Fv variants against nitrogen regulatory protein P-II

An asparagine near the end of a helix, hydrogen-bonded by both antibody chains at once, marks this site on the nitrogen regulatory protein P-II from Bacillota. Every structure and outcome here comes from a predictive model, with nothing measured at the bench.

Target: MQVLFLVLHKVEKLDDLLVVLQNNGITGGTIIESKGMINTLKSNNNFIIESLKIFLEDPREASKTLFFILEKEKVEIARKVIDEALGGINNPNTGIMFGFDLAFVDGLNN

Starting Fv: VH: QVQLVQSGAEVKKPGASVKVSCKASGYTFTSHIIHWVRQAPGQGLEWMGWIDPYNGNTNYAQKVQGRVTMTADTSTSTAYMDLRSLRSDDTAVYYCARNEPLVGIAVWGQGTTVTVSS VL: DIVMTQTPLSLSVTPGQPASISCKSSQSLQVSETFNLLYWYLQKPGQPPQLLIYEASKRASGVPDRFSGSGSGTDFTLKISRVEAEDVGIYYCMQNVQSPQTFGQGTKVEIK

The predicted pose of the binder on its target:
């Protein structure tokens, strides 16, 4: 069992992504509202943040973080589906995807 | 060799129910969605819904919402489609089909003929 | 629901000649520049459907290369470069972009 995380910056793709994931056997998952650290500093609107705004390009105001607890085979499928649906995960301002093994899982309904 | 073997033909009266089985073999049953698709005599294909055997999640076509229940028994690697309150226009061949990741609906069962007549 | 419209609904082809089937969707099937969730199936007489083309243009395993798919967005085409007797049946396009998944009406291909 593994967990797969996607920090989605391209949030306009979320609904399409969820449908494509479901159609490829990736059903379930959890969506968390998230915000990058630099965007939190910008919303405070202090003098230091105002000076940095010229230096920073269009930072994301909010993002979504998705995570899925899946068997390894399904994780590999999910990674491919996410990459294709987003037009390439490595493109600028798209997202970050990572995963790791779970030492245990309780409460998984089977 | 991935196989989906369905239960035999059924003849039912209007108002009855039918439960079609779809036994999977040759793969990890919980790793793939199972679709149900029907075809009335001389007609095209109509998607009815899917079930994910991993977690029991389902998605039903609106036309059959409220009359259909799709289930999966992981101990026997068998998917089921239960259609209630049968009408004559439910007469069709019912297919189960496995979703192939990134490829789509690719492996089909042989079909189960359900005839609803008075 | 996404409506899938096939033309023609019936096609009679001399053996060895090409055939072309159009499928139009009421909404875009394009998820990304190279990712269109459009599928083609062949149902031979007395058989379940079999997948021919996935992602608009990719042949499924074991499908002869006389079959090809093209198109994007809302307009898609299946071509058979030389029709053989074993290609007789009903061809369906299907979308997998949103639920409910929907099929075209079918195109019956016959040998004449």
């Amino acid at each position: 069992m593994q967990v797969l995380f996607l920090v989605l910056h391209k949030v306009e793709k979320l609904d399409d992504l969820l449908v494509v994931l479901q159609n490829n056997g990736i059903t379930g998952g959890t969506i968390i509202e998230s915000k990058g650290m630099i965007n939190t500093l910008k919303s405070n609107n202090n003098f230091i943040i105002e000076s940095l705004k010229i230096f920073l390009e269009d930072p994301r105001e909010a993002s979504k973080t998705l995570f899925f607890i899946l068997e390894k085979e399904k994780v590999e499928i999910a990674r491919k589906v996410i990459d294709e649906a987003l037009g390439g995960i490595n493109n600028p301002n798209t997202g970050i995807m990572f995963g790791f093994d779970l030492a245990f899982v309780d409460g998984l309904n089977n | 060799q991935v196989q989906l073997v369905q239960s035999g033909a059924e003849v039912k009266k209007p108002g009855a129910s039918v439960k079609v089985s779809c036994k999977a073999s040759g793969y990890t049953f919980t790793s793939h969605i199972i679709h149900w698709v029907r075809q009335a005599p001389g007609q095209g294909l109509e998607w009815m819904g899917w079930i994910d055997p991993y977690n029991g999640n389902t998605n039903y076509a609106q036309k059959v919402q409220g009359r259909v229940t799709m289930t999966a028994d992981t101990s026997t690697s068998t998917a089921y489609m239960d259609l209630r309150s049968l009408r004559s226009d439910d007469t069709a061949v019912y297919y189960c089909a496995r979703n192939e990741p990134l490829v789509g609906i690719a492996v089909w069962g042989q079909g189960t003929t359900v005839t609803v007549s008075s | 629901d996404i409506v899938m419209t096939q033309t023609p609904l019936s096609l009679s082809v001399t053996p060895g000649q090409p055939a072309s089937i159009s499928c139009k969707s009421s909404q875009s099937l394009q998820v990304s520049e190279t990712f269109n969730l459009l599928y083609w199936y062949l149902q031979k007489p007395g058989q379940p459907p079999q997948l021919l083309i996935y992602e608009a243009s990719k042949r499924a395993s074991g499908v002869p290369d006389r079959f090809s798919g093209s198109g994007s967005g809302t307009d898609f085409t299946l071509k058979i470069s030389r029709v053989e007797a074993e290609d007789v049946g009903i061809y369906y396009c299907m979308q997998n972009v949103q639920s409910p998944q929907t099929f075209g009406q079918g195109t019956k291909v016959e040998i004449k």

Numbering runs sequentially along each chain. Binder residues are labelled VH or VL, and all others belong to the target. At the start, that asparagine, Asn23, is held by VH Asn99, VL Asn96 and VL Gln101. CDR-H2 gathers around Thr27, CDR-H3 lies against Ile77, Lys80 and Val81, and CDR-L1 reaches Lys13, Val20, Glu84 and Ala85.

1. Arginine in place of VH Thr28 ranks about level with the start. This CDR-H1 threonine has no lasting contact, whereas arginine forms a salt bridge with Glu71. An ion pair at the rim may barely repay the cost of shedding water. The start remains the working design.

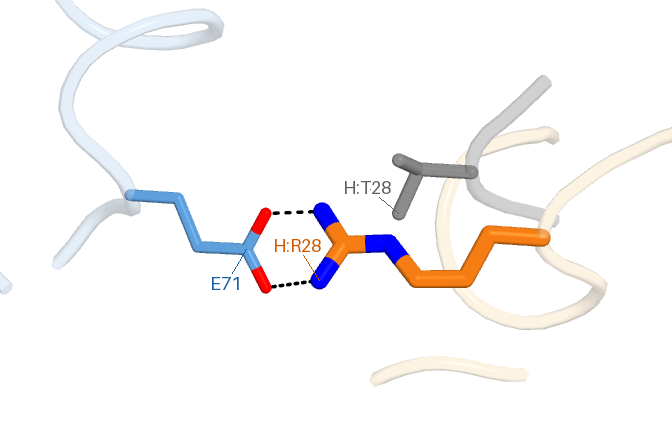
Arginine (orange) in place of VH Thr28 (gray), with target Glu71 in blue. These views use one predicted model apiece and draw its polar contacts as dashes; the discussion ignores those that don't recur across predictions.

2. Tyrosine in place of VH Leu102, with methionine in place of VL Phe35, is predicted to be helpful. In CDR-H3, tyrosine keeps the backbone hydrogen bond to Asn24 and the packing against Lys80 and Val81, and its larger ring also reaches Ile77. In CDR-L1, methionine covers Val20 and Glu84 but gives up Ala85. The credit cannot be divided from this mutant, and both changes enter the working design.

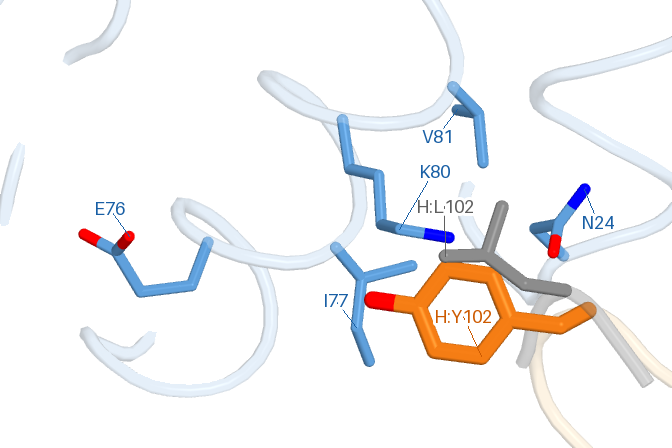
Tyrosine in place of VH Leu102, with target Asn24, Ile77, Lys80 and Val81.

3. Threonine in place of VL Ser32 is predicted to be harmless, but brings no gain and is not kept. This CDR-L1 position stays against Ala85 and trades a hydrogen bond to the Glu84 backbone for one from its own backbone to Asp16. VL Val31 loses its bond to Lys13, so the loop seems merely to redistribute its contacts.

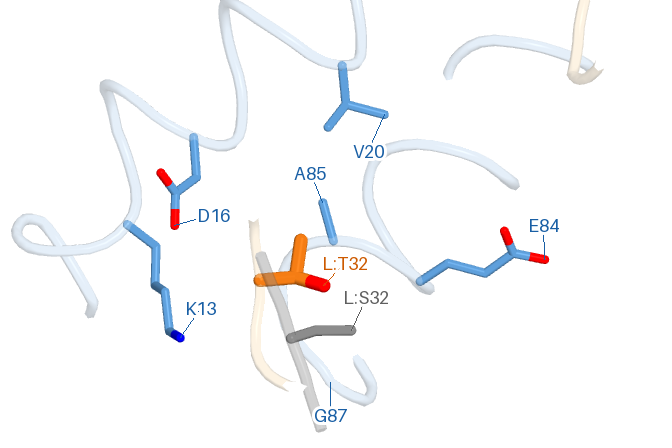
Threonine in place of VL Ser32, with target Lys13, Asp16, Glu84 and Ala85.

4. With isoleucine in place of VH Tyr102, the mutant ranks worse. Isoleucine touches Lys80, Val81 and Glu84 but loses Ile77 and the backbone bond to Asn24. The Fv shifts, and VH Trp50 leaves Gln22 and Thr27. Branching next to the backbone may fit poorly here, since both leucine and tyrosine allow the Asn24 bond.

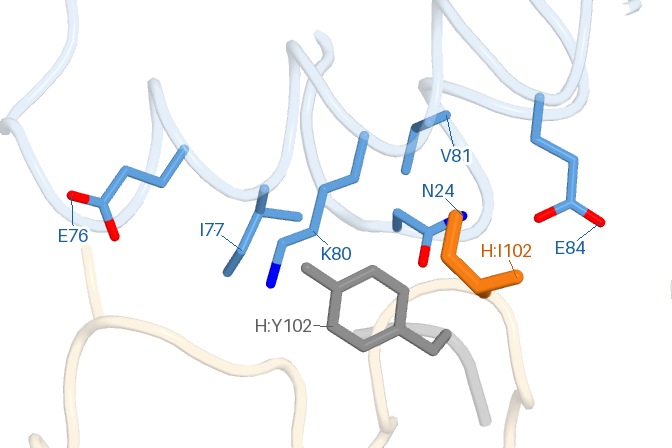
Isoleucine in place of VH Tyr102, with target Asn24, Ile77, Lys80, Val81 and Glu84.

5. Phenylalanine in place of VH Tyr54, together with threonine in place of VL Val31, leaves the ranking much the same. In CDR-H2, phenylalanine settles against Met1, Glu71 and Leu108, which tyrosine only grazes. In CDR-L1, threonine loses the backbone bond to Lys13 and only brushes Asp16. A gain and a loss may cancel, and neither change is kept.

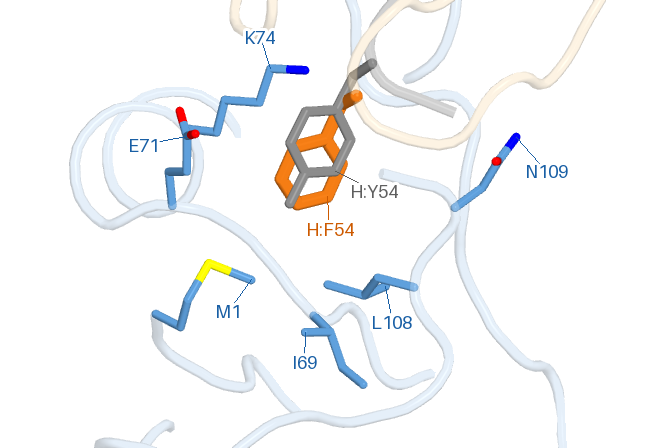
Phenylalanine in place of VH Tyr54, with target Met1, Glu71 and Leu108.

6. Leucine in place of VH Pro101 and tyrosine in place of VL Leu37 are jointly predicted to be harmful. The CDR-H3 position exchanges packing against Ile77 for a backbone bond to Asn24, while the CDR-L1 tyrosine presses on Val19 and Val20. The Fv moves, taking VH Ile33 and VH Trp50 off Thr27. Either the loss of proline's rigidity or the added bulk could be responsible.

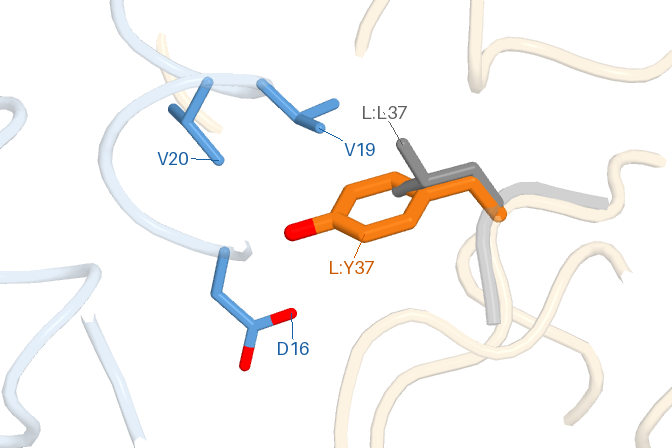
Tyrosine in place of VL Leu37, with the two designs overlaid beside target Asp16, Val19 and Val20.

7. Valine in place of VL Ser32 ranks alongside the working design. Like threonine, it keeps Ala85 and makes a backbone bond to Asp16, while the bond to Glu84 disappears. The serine hydroxyl thus appears dispensable, though with nothing gained, serine stays.

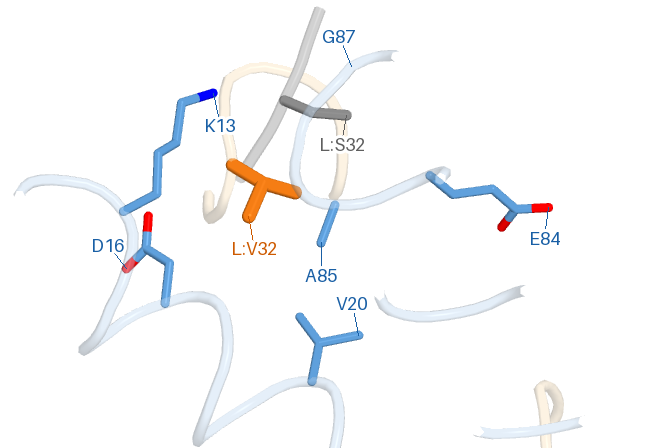
Valine in place of VL Ser32, with target Asp16, Glu84 and Ala85.

8. Histidine in place of VH Asp52 ranks far worse. The CDR-H2 aspartate sits against Thr27 and hydrogen-bonds to it, and in some designs also pairs with Lys74. The mutant cannot be placed reliably on the target, so its contacts are unknown. A bulkier, mostly neutral ring is probably a poor substitute for the compact carboxylate.

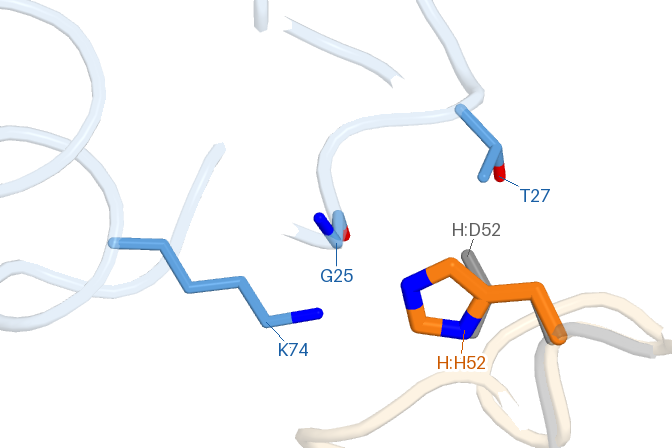
Histidine in place of VH Asp52, laid onto the working design's pose, with target Gly25, Thr27 and Lys74.

9. Phenylalanine in place of VH Tyr102 is predicted to be harmful. The contacts do not explain why, as the Asn24 bond and the packing against Ile77, Lys80 and Val81 all persist. Only the hydroxyl is removed, which suggests that it contributes something the ring alone does not.

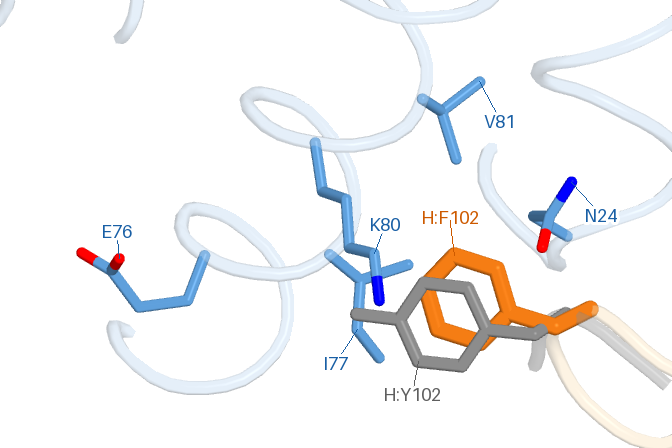
Phenylalanine in place of VH Tyr102, with target Asn24, Glu76, Ile77, Lys80 and Val81.

10. The mutant with glutamine in place of VH Trp50 ranks worse. Tryptophan spreads across Gln22 and Thr27 from CDR-H2, whereas glutamine finds no stable partner. The Fv repositions, and VH Ile33 loses its packing against Gly25 and Thr27, as VH Asp52 does its bond to Thr27. The broad, rigid indole likely seats this whole cluster.

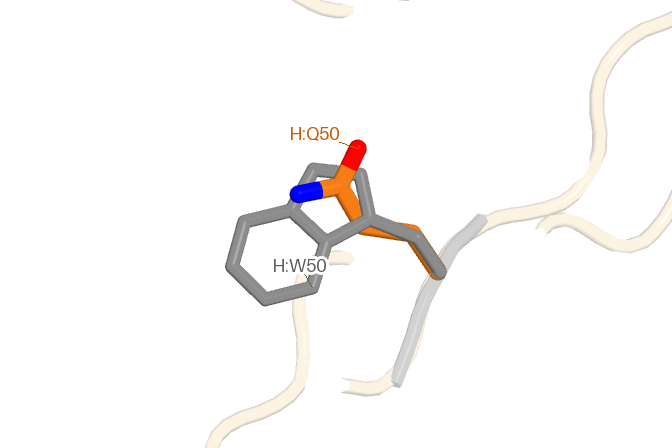
Glutamine in place of VH Trp50, with the two designs overlaid and no target residue near enough to draw.

11. Arginine in place of VH Ser31, combined with aspartate in place of VH Tyr102, is predicted to be very harmful. Beforehand, the CDR-H1 serine only skims Lys74, while tyrosine covers Ile77, Lys80 and Val81. Afterwards, no trustworthy complex emerges. Putting a short, charged side chain on that largely nonpolar patch is a plausible cause, but the arginine may share the blame.

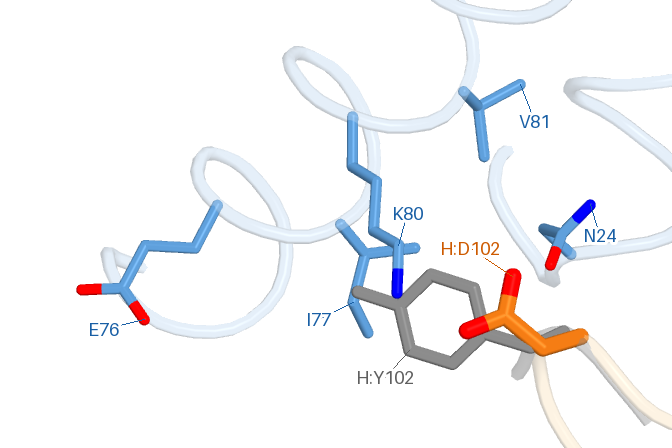
Aspartate in place of VH Tyr102, with target Asn24, Glu76, Ile77, Lys80 and Val81.

12. Histidine in place of VH Tyr54, plus glutamate in place of VH Asn99, ranks worse. Histidine stays as loosely engaged as tyrosine. In CDR-H3, glutamate rests against Asn23 without asparagine's hydrogen bond to its backbone, and VH Asn57 loses its bond to the Thr27 backbone. The missing amide donor may matter, although neither change is tested alone.

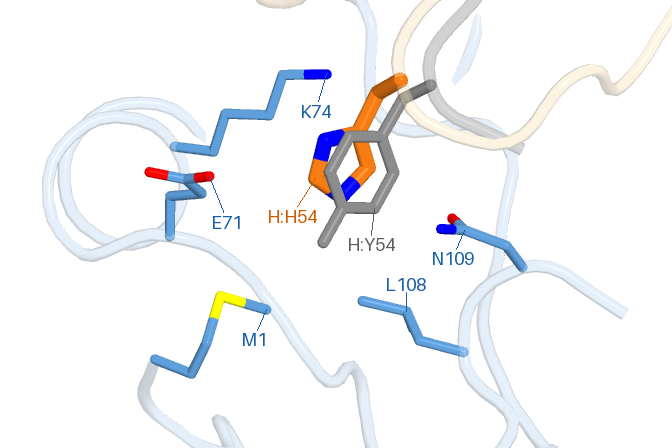
Histidine in place of VH Tyr54, with target Glu71, Lys74, Leu108 and Asn109.

13. Arginine in place of VL Val97 ranks better. The CDR-L3 valine hardly reaches Val19, but the long, positive arginine forms a salt bridge with Asp16, and VL Val31 gains contact with Val20. This ion pair may count because it fastens the helix that also carries Asn23. The change joins the working design.

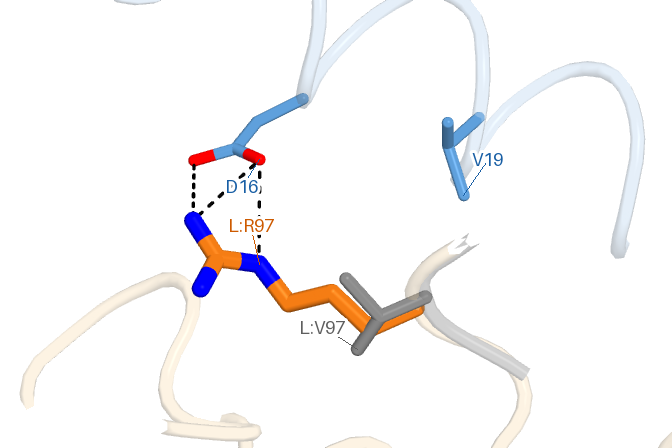
Arginine in place of VL Val97, with target Asp16 and Val19.

14. Threonine in place of VL Asn96 is predicted to be helpful and is carried forward. This CDR-L3 position keeps both its backbone and side-chain hydrogen bonds to Asn23 while packing less against it. No new contact at this position accounts for the gain, though a shorter, less flexible side chain may make the same bonds more cheaply.

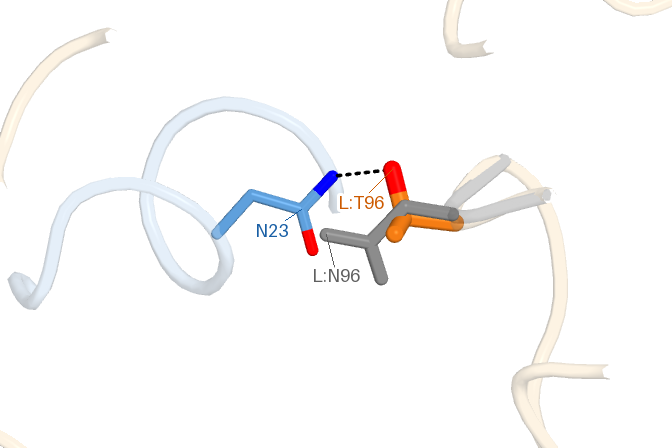
Threonine in place of VL Asn96, with target Asn23.

15. Aspartate in place of VH Ser31 is predicted to be harmless, with no benefit. The serine's backbone now bonds to Lys74, whereas aspartate lacks that bond and brings a negative charge near Glu71. Water at this edge may screen the repulsion. The working design keeps serine.

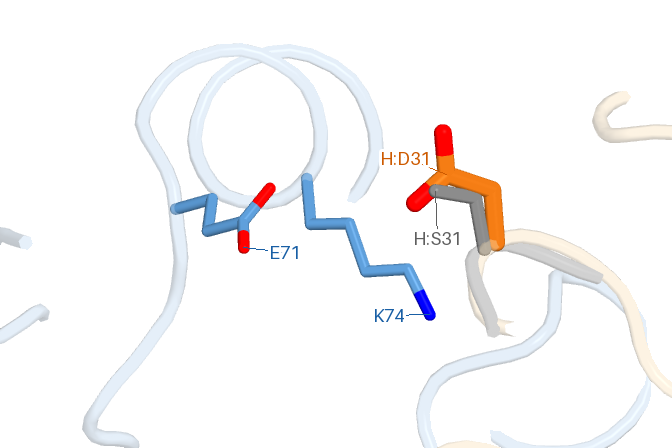
Aspartate in place of VH Ser31, with target Glu71 and Lys74.

16. With asparagine in place of VL Val31, the design ranks worse. Valine nestles among Asp16, Val20 and Ala85, with its backbone bonded to Lys13. Asparagine keeps only Asp16, adding a hydrogen bond to it, and the Fv shifts enough to break the bond between VH Asp52 and Thr27. A small nonpolar side chain seems to bridge the two helices better.

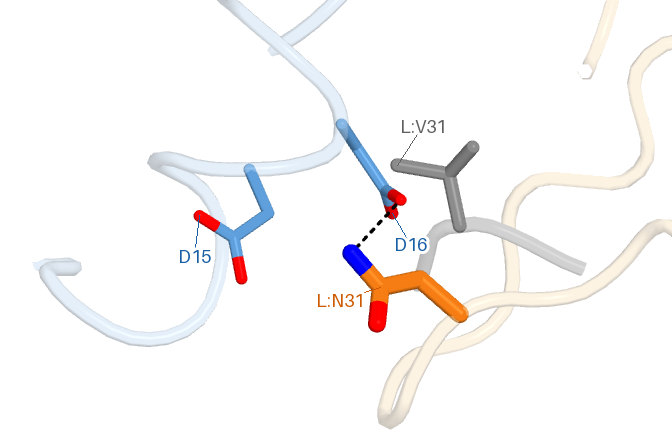
Asparagine in place of VL Val31, with the two designs overlaid beside target Asp15 and Asp16.

17. Glutamine in place of VH Ile33 ranks neither better nor worse and is set aside. This CDR-H1 position stays against Thr27 and swaps contact with Gly25 for a hydrogen bond to the Gln22 backbone, apparently an even exchange.

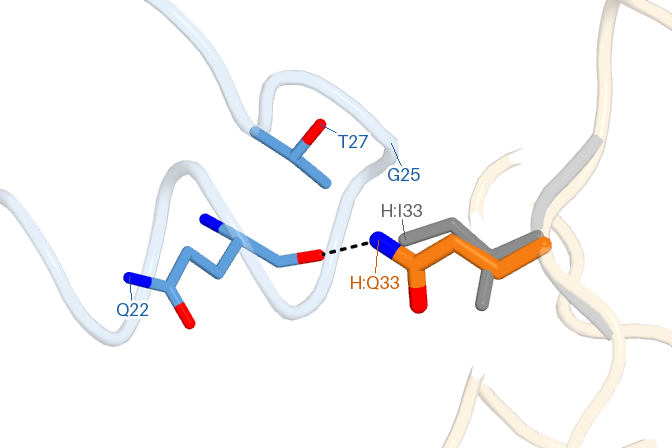
Glutamine in place of VH Ile33, with target Gln22, Gly25 and Thr27.

The best design is mutant 14, which ranks far better than the start and has a confidently predicted interface. It carries tyrosine in place of VH Leu102, methionine in place of VL Phe35, threonine in place of VL Asn96 and arginine in place of VL Val97.

Final Fv: VH: QVQLVQSGAEVKKPGASVKVSCKASGYTFTSHIIHWVRQAPGQGLEWMGWIDPYNGNTNYAQKVQGRVTMTADTSTSTAYMDLRSLRSDDTAVYYCARNEPYVGIAVWGQGTTVTVSS VL: DIVMTQTPLSLSVTPGQPASISCKSSQSLQVSETMNLLYWYLQKPGQPPQLLIYEASKRASGVPDRFSGSGSGTDFTLKISRVEAEDVGIYYCMQTRQSPQTFGQGTKVEIK

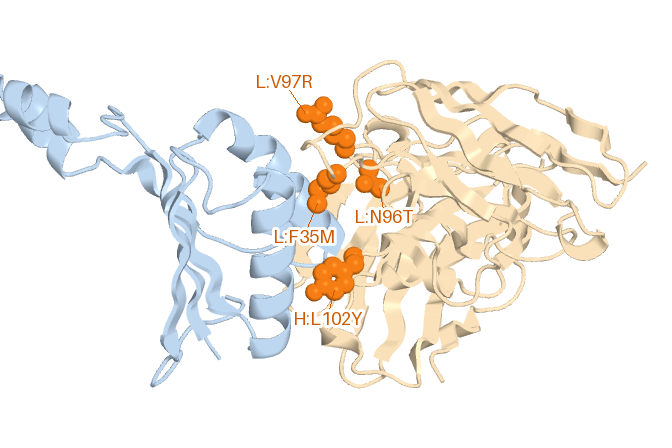
The final complex, with the target pale blue, the Fv pale orange and side chains that differ from the start as orange spheres.

The predictions favor a binder that surrounds Asn23 with neutral hydrogen-bonding groups, as VL Thr96 and VH Asn99 do, and holds Thr27 with the broad ring of VH Trp50 and the compact acid of VH Asp52. They favor tyrosine at VH 102, hydroxyl included, over Ile77, Lys80 and Val81, along with arginine at VL 97 to meet Asp16 and a small nonpolar residue at VL 31. VL Met35 fits against Val20, but its separate value is unknown.

VH 28, VH 31, VH 33 and VL 32 accept the single changes tried without predicted gain, so a new polar contact is not automatically an improvement. The predictions argue against shrinking VH Trp50, putting histidine at VH 52, or trading VH Tyr102 for a smaller side chain. They also disfavor changes that win a local contact while moving CDR-H2 out of its hold on Thr27.